# Designing a minibinder against a GntR-type protein

A helical protein surface that mixes hydrocarbon side chains with charged ones poses a chemical problem: covering the former is favorable, while stripping water from the latter has a cost. The site here was such a surface, on an HTH gntR-type domain-containing protein from a Synergistaceae bacterium.

Target sequence: MTSPGAATVRRRVLSDDVVEHLIDMILNGTFQPGEKIVELQAAKALDVSQATVREALRELEAQGFLESRPFRGTYVRKFTLEGLEDYFRTRTELEVLAVRWSAESAFSKMDGTYLKECLFNMRRFVDEQDHVAFRKKDMEFHRAIVQGSGSDSLAAAWSALNHSYWAYFGLHFEQAQYNLRDQLEKHRVIYDILFSGDSNMFMRAITAHYVDIGVIVESLH

Starting 64-residue minibinder: SERRKKVIEKARETMKSTFKEIKELLKEYIKNGGINEELAERIIEALDKQIENYEDFLEKLEKK

Predicted structure:
């Protein structure tokens, strides 16, 4: 007699693993923006059932990486330059707001230990030249800053952004041969400024962190 | 394109202005004892390096 609960738990863990693998494939360019993901082909490539892939695709659609087109299938979201600019403009303002609110509690909810852990892992990924892992940890670094605001609503708003634009932008970083060590140093500066305790300096550092984005977006044309 | 050149120049000016403001705040904090001088000097050095690397990046984009 098979336990239904055990099968359900195993299926969810496998689906989460498939989600992570599919995200990695999008980030490394195996799946291109606008490309259709064929369930059968993905199932064969990952050695899992089509049902497991289908669950993972629904999760990725919920996260903003994919879009479903009725009767046509599931596609990697196709990016526009206007959307890319809007994404980064919005993300910047939310992170600046998070810093401002963090200052109201003297940064007491900012997890400096976790931010330092992110930097340690990012350094390892620079040494390994693992662009995908670096970009994922980069995202976690910024998520931790937002969570440091102590606002569940702000964290939810930030999480609702279409973060697939970060994946798309990351792929173009590799195409432009952008230096991962320079990106690490930018994040180290943000972390070091955290020790200052000055919210204006921290907000300026976050803003400066995104200044080159507009130039890079323009270069994608 | 002319649009690309305007975006690049605006970004260059913004980056330099922002880093100058941060460096000025750090120097003020050193005077007032609000930050460890060694830490502040490390941050200033890293910002100078960032500007240098950013200028190199922008020059490559302008030549395309």
């Amino acid at each position: 007699m098979t336990s239904p609960g055990a099968a359900t738990v195993r299926r969810r863990v496998l689906s989460d693993d498939v989600v992570e693998h599919l995200i990695d494939m999008i980030l490394n360019g195996t799946f291109q923006p606008g490309e259709k993901i064929v369930e059968l082909q993905a199932a064969k490539a990952l050695d899992v059932s089509q049902a497991t892939v289908r669950e993972a695709l629904r999760e990725l659609e919920a996260q903003g990486f994919l879009e479903s087109r009725p009767f046509r299938g599931t596609y990697v979201r196709k990016f526009t330059l206007e959307g890319l600019e809007d994404y980064f403009r919005t993300r910047t303002e939310l992170e600046v707001l998070a810093v401002r609110w963090s200052a109201e509690s003297a940064f007491s909810k900012m997890d400096g230990t976790y931010l330092k852990e992110c930097l340690f892992n990012m350094r390892r990924f620079v040494d390994e030249q693992d662009h995908v892992a670096f970009r994922k940890k980069d995202m976690e670094f910024h998520r931790a800053i937002v969570q440091g605001s102590g606002s569940d609503s702000l964290a939810a708003a930030w999480s609702a952004l279409n973060h697939s634009y970060w994946a798309y932008f990351g792929l173009h970083f590799e195409q432009a041969q952008y230096n991962l060590r320079d990106q690490l140093e930018k994040h180290r500066v943000i972390y070091d400024i955290l020790f200052s305790g000055d919210s204006n300096m921290f907000m300026r550092a976050i803003t400066a962190h995104y200044v080159d984005i507009g130039v890079i977006v323009e270069s994608l044309h | 394109s002319e649009r690309r050149k305007k975006v690049i120049e605006k970004a260059r000016e913004t980056m330099k202005s922002t880093f100058k403001e941060i460096k000025e705040l750090l120097k003020e904090y050193i005077k007032n004892g609000g930050i460890n001088e060694e830490l502040a000097e490390r941050i200033i050095e890293a910002l100078d390096k960032q500007i240098e690397n950013y200028e190199d990046f922008l020059e490559k984009l302008e030549k395309k």

All structures and binding outcomes below were computed, not measured. Every mutation was in the binder, and residues numbered above 64 belong to the target.

## Trial 1: Gln50Ile

Gln50, in helix 2, had no assignable contacts because the starting design could not be placed reliably on the target. Introduced into this binder, Gln50Ile was a predicted improvement for binding and was kept. Ile50 lay against target Glu185 and Lys186, probably using the hydrocarbon stems of these charged side chains.

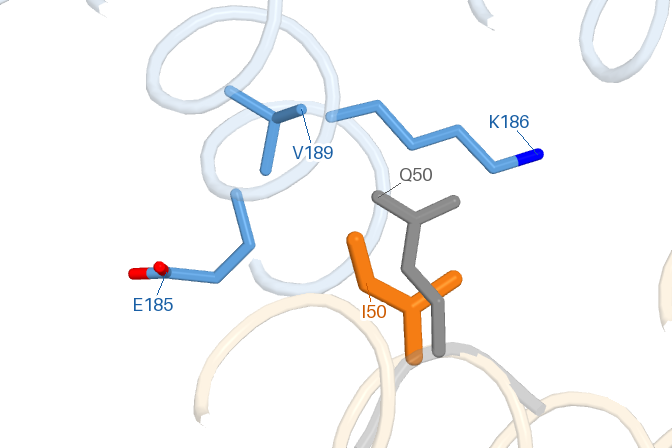
Gln50Ile, with the old side chain in gray, the new one in orange, and target Glu185, Lys186 and Val189 in blue. Dashes in these pictures mark polar contacts in a single prediction; a bond that most other predictions lack is treated as absent in the text.

## Trial 2: Leu47Gln/Tyr54Lys

In helix 2, Leu47 touched target Val189, while Tyr54 met Tyr178 and hydrogen-bonded to Asp212. Given Leu47Gln/Tyr54Lys, predicted binding dropped sharply, and the pair was discarded. No dependable binding geometry remained. Making two largely nonpolar contacts polar was the likely cause, though neither mutation could be blamed alone.

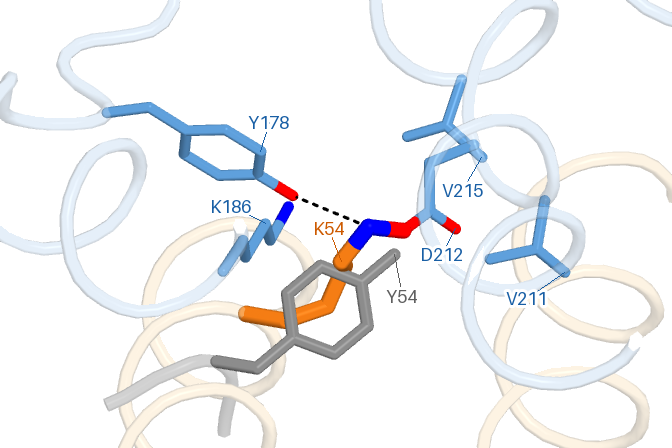
Tyr54Lys with target Tyr178, Lys186, Val211, Asp212 and Val215.

## Trial 3: Tyr54Phe

Tyr54Phe removed the hydroxyl that bonded to target Asp212. In silico, affinity improved over the best design so far, and the mutation was carried forward. Phe54 stayed against Asp212 but left Tyr178, and binder Leu25 gained contact with Arg204. The ring apparently mattered more than the hydrogen bond.

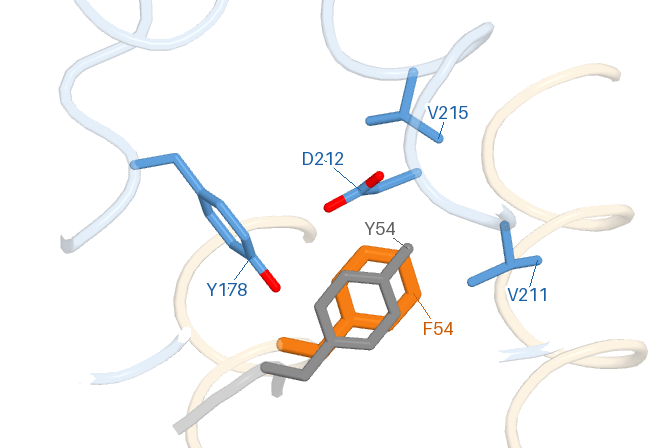
Tyr54Phe with target Tyr178, Val211, Asp212 and Val215.

## Trial 4: Thr18Leu

Thr18, in helix 1, rested on target Arg204 and Ala208. Thr18Leu was a computed gain for binding and was retained. Leu18 kept both partners and added Thr207, although binder Val7 lost Gly214. The longer, nonpolar side chain probably covered this stretch of target helix more fully.

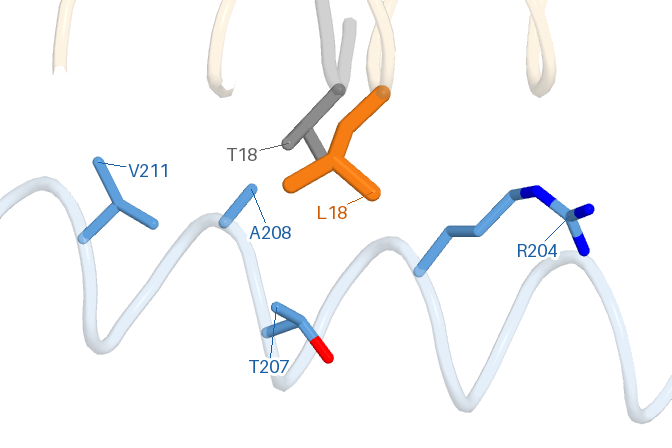
Thr18Leu with target Arg204, Thr207, Ala208 and Val211.

## Trial 5: Ile22Val/Leu58Phe

Ile22 in helix 1 contacted target Met201, Arg204 and Ala205, and Leu58 in helix 2 contacted Val215. With Ile22Val/Leu58Phe, modelled binding fell steeply, and neither was kept. Val22 lost Ala205, while Phe58 added Asp212 and Ile216. A gap at position 22, crowding at 58, or both could have been responsible.

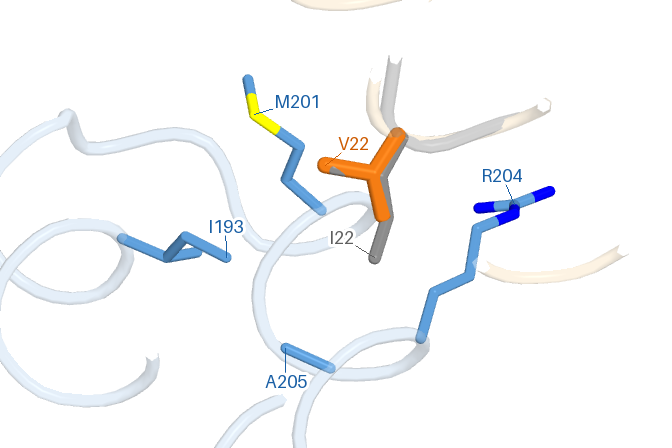
Ile22Val with target Ile193, Met201, Arg204 and Ala205.

## Trial 6: Ala46Arg

Ala46, in helix 2, only grazed target Arg188 and Val189. The Ala46Arg variant's computed affinity was on par with the best design so far, so alanine stayed. Arg46 lay against both residues and formed salt bridges with Glu185 and Asp192. Repulsion from Arg188 and the cost of desolvation may have cancelled the benefit.

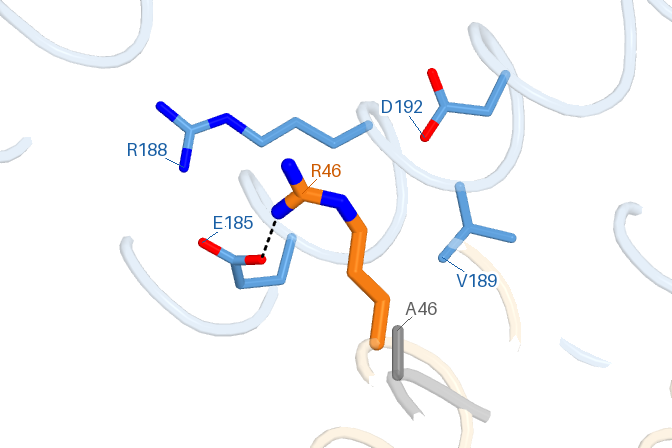
Ala46Arg with target Glu185, Arg188, Val189 and Asp192.

## Trial 7: Ala11Phe

Ala11, in helix 1, made light contact with target Val211 and Val215. Ala11Phe was a major setback for predicted binding and was rejected. The binder could no longer be positioned with confidence, suggesting that there was no room for a ring, despite the hydrophobic neighbors.

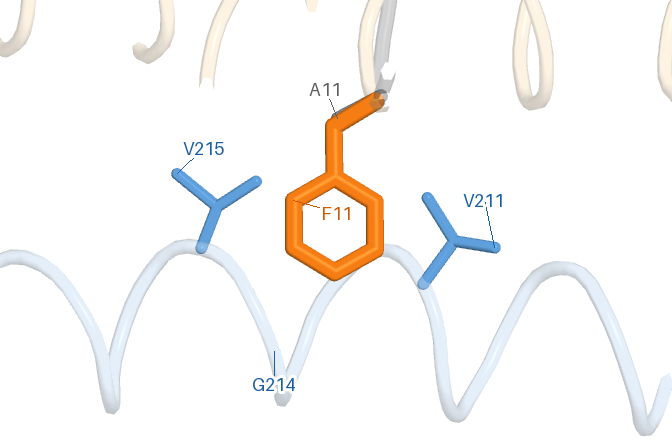
Ala11Phe laid onto the earlier design's pose, with target Val211, Gly214 and Val215.

## Trial 8: Leu18Ile

Leu18 sat against target Arg204, Thr207 and Ala208. Given Leu18Ile, predicted binding dropped, and leucine remained. Ile18 had the same partners, so the contacts did not explain the loss. Branching at the beta carbon, shared by isoleucine and the original threonine, may have suited this helical position less well.

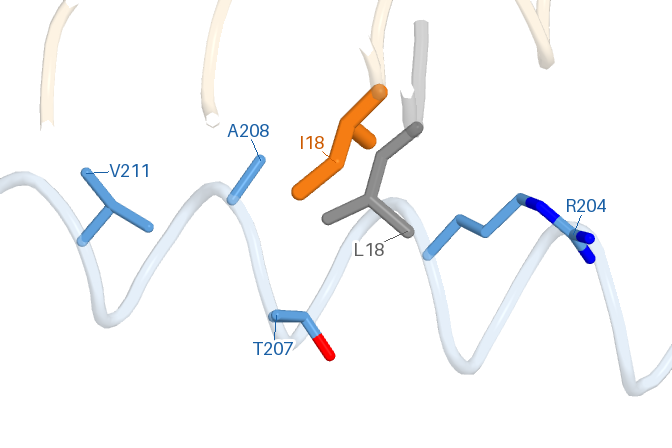
Leu18Ile with target Arg204, Thr207, Ala208 and Val211.

## Trial 9: Phe19Tyr/Tyr29Lys

In helix 1, Phe19 touched target Ala208, while Tyr29 leaned on Met201 and hydrogen-bonded to Asp198. In silico, the Phe19Tyr/Tyr29Lys variant's affinity surpassed that of the best design so far, and both mutations were adopted. Tyr19 still touched Ala208, and Lys29 lay on Gly197 and Met201 without the hydrogen bond. Binder Leu47 gained Val189, while Leu39 lost Asp192 and Ile43 lost Ile193. These shifts offered no clear explanation and singled out neither mutation.

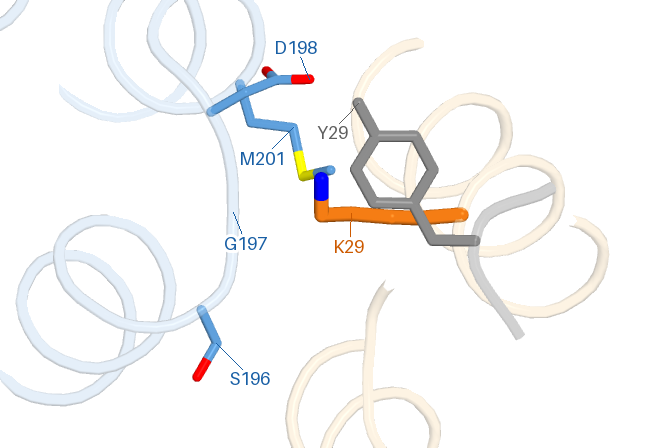
Tyr29Lys with target Ser196, Gly197, Asp198 and Met201.

## Trial 10: Leu25Met/Lys29Tyr

Leu25, in helix 1, contacted target Asn200, Met201 and Arg204, and Lys29 contacted Gly197 and Met201. Leu25Met/Lys29Tyr was a neutral change for predicted binding and was not kept. Met25 had leucine's partners, and Tyr29 recovered its hydrogen bond to Asp198, which seemed to add little.

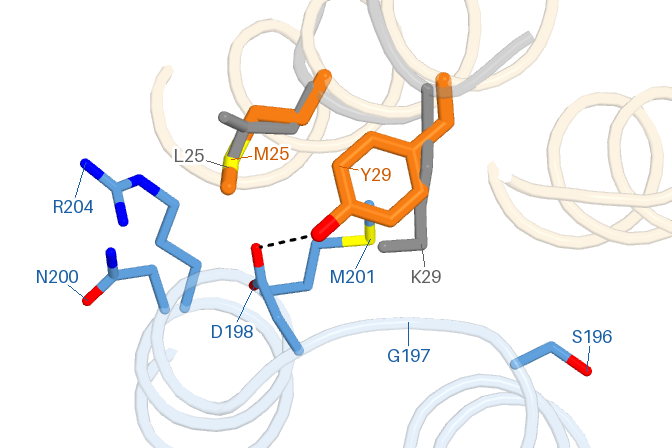
Leu25Met/Lys29Tyr with target Gly197, Asp198, Asn200, Met201 and Arg204.

## Trial 11: Leu25Met

Leu25Met alone replaced the leucine lying on target Asn200, Met201 and Arg204. Modelled binding stayed level, and leucine was retained. Met25 preserved those contacts, probably because it was similarly long and nonpolar. Together with trial 10, this suggested that position 29 accepted lysine or tyrosine, pointing indirectly to Tyr19 for the gain in trial 9.

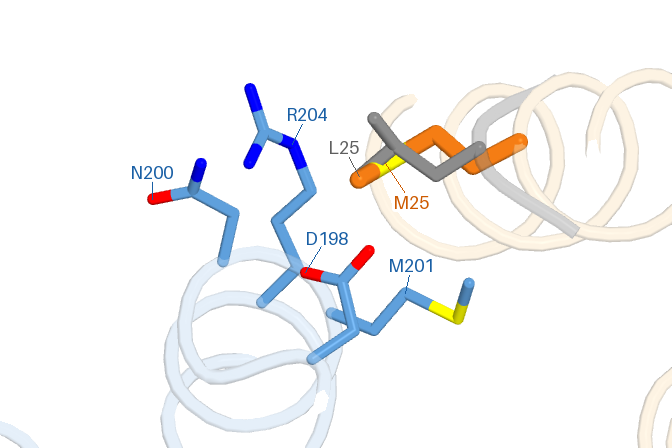
Leu25Met with target Asp198, Asn200, Met201 and Arg204.

## Trial 12: Leu25Val

Leu25Val shortened the same side chain facing target Asn200, Met201 and Arg204. Computed affinity declined relative to the best design so far, and the mutation was dropped. Val25 reached only Met201. Its shorter reach likely outweighed a new salt bridge between binder Lys29 and target Asp198.

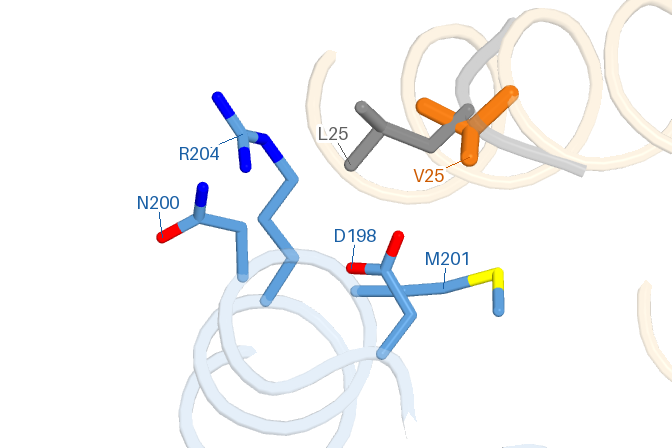
Leu25Val with target Asp198, Asn200, Met201 and Arg204.

## Trial 13: Ala46Arg

Ala46Arg recurred in the design carrying Tyr19 and Lys29, where Ala46 just brushed target Val189. It was again neutral for predicted binding and was left out. Arg46 bridged to Glu185 and Asp192 beside the positive Arg188, so attraction and penalty presumably balanced as before.

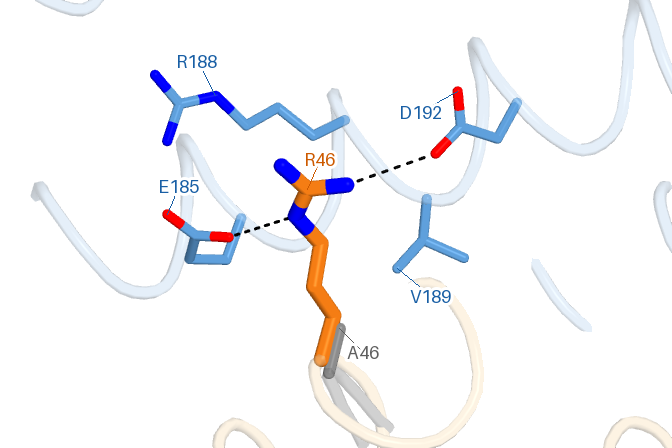
Ala46Arg with target Glu185, Arg188, Val189 and Asp192.

## Trial 14: Met15Lys

Met15, in helix 1, made glancing contact with target Lys186, Ala208 and Val211. Given Met15Lys, computed binding held steady, and methionine stayed. Lys15 formed a salt bridge with Asp212 but approached Lys186, whose like charge may have offset the attraction.

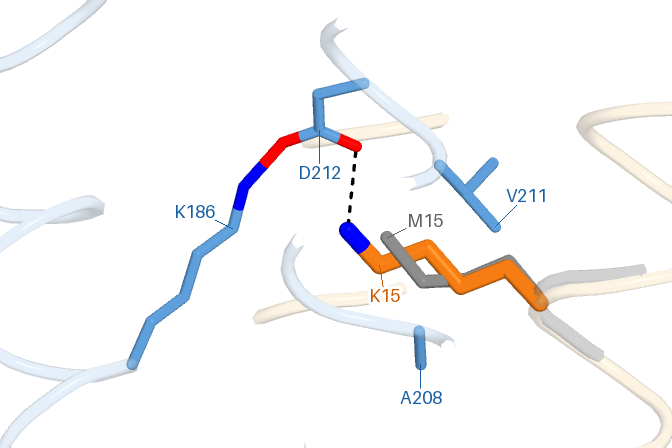
Met15Lys with target Lys186, Ala208, Val211 and Asp212.

## Trial 15: Arg4Ser

Arg4, early in helix 1, scarcely reached target Glu218 and Ser219. In silico, the Arg4Ser variant's affinity fell below that of the best design so far, so arginine remained. Ser4 hydrogen-bonded to Glu218, and binder Phe54 and Phe57 gained Val215, but Val7 lost Val215, Leu25 lost Arg204 and Ile50 lost Glu185. This rearrangement, or the removal of positive charge near Glu218, could explain the decline.

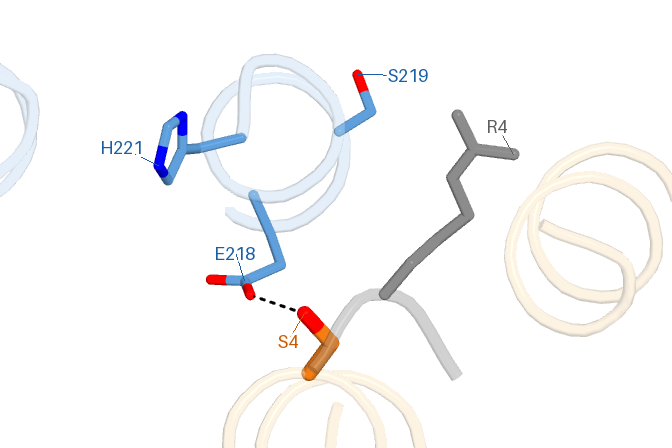
Arg4Ser with target Glu218, Ser219 and His221.

## Trial 16: Arg4Asn/Phe57His

Arg4 skimmed target Glu218 and Ser219, while Phe57 in helix 2 rested on Tyr178 and Ile216. Arg4Asn/Phe57His was a predicted setback for binding and was discarded. Asn4 lightly touched Glu218 and His221, and His57 kept only Ile216. The lost charge and the more polar ring may both have contributed, but their effects were not separated.

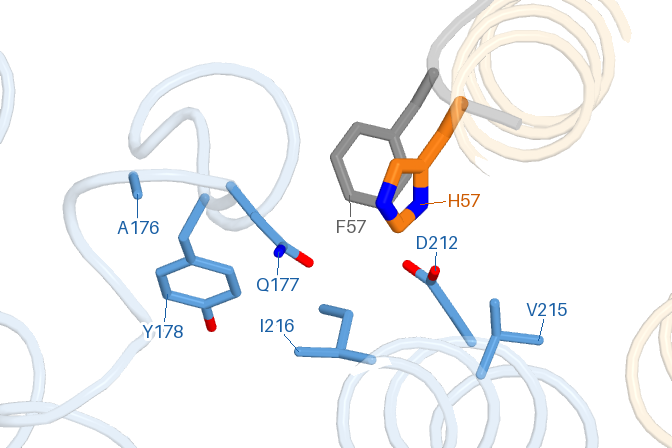
Phe57His with target Ala176, Tyr178, Asp212, Val215 and Ile216.

## The resulting design

The best design overall came from trial 9 and carried Thr18Leu/Phe19Tyr/Tyr29Lys/Gln50Ile/Tyr54Phe. It was predicted to bind far better than the starting design, with a confidently modelled interface.

Final sequence: SERRKKVIEKARETMKSLYKEIKELLKEKIKNGGINEELAERIIEALDKIIENFEDFLEKLEKK

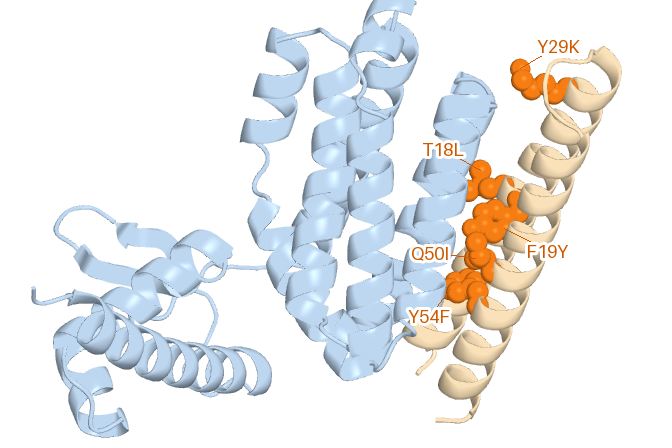
The final complex, with the target in pale blue, the binder in pale orange and the side chains that differ from the start as orange spheres.

## What this target wants from a binder

The predictions favored nonpolar packing from both binder helices, even against charged target residues. In helix 1, that meant leucine at 18 against Arg204, Thr207 and Ala208, and leucine or methionine at 25 against Asn200, Met201 and Arg204. Tyr19 and Ile22 packed alongside, and position 29 tolerated lysine or tyrosine. In helix 2, the predictions favored isoleucine at 50 against Glu185 and Lys186, and phenylalanine at 54 against Asp212. Leu47, Phe57 and Leu58 extended this face, although, like Tyr19 and Ile22, they were never varied alone.

Arginine was the favored residue tried at position 4. Binder Arg3 and Glu21 formed salt bridges with Glu218 and Arg204, but their value went untested. Salt bridges added beside a like charge, from positions 15 and 46, brought no predicted gain.

The predictions disfavored a bulky ring at 11, beta-branched residues at 18 and 25, and the pairs Leu47Gln/Tyr54Lys, Ile22Val/Leu58Phe and Arg4Asn/Phe57His. Overall, they rewarded side-chain fit more than added hydrogen bonds or salt bridges.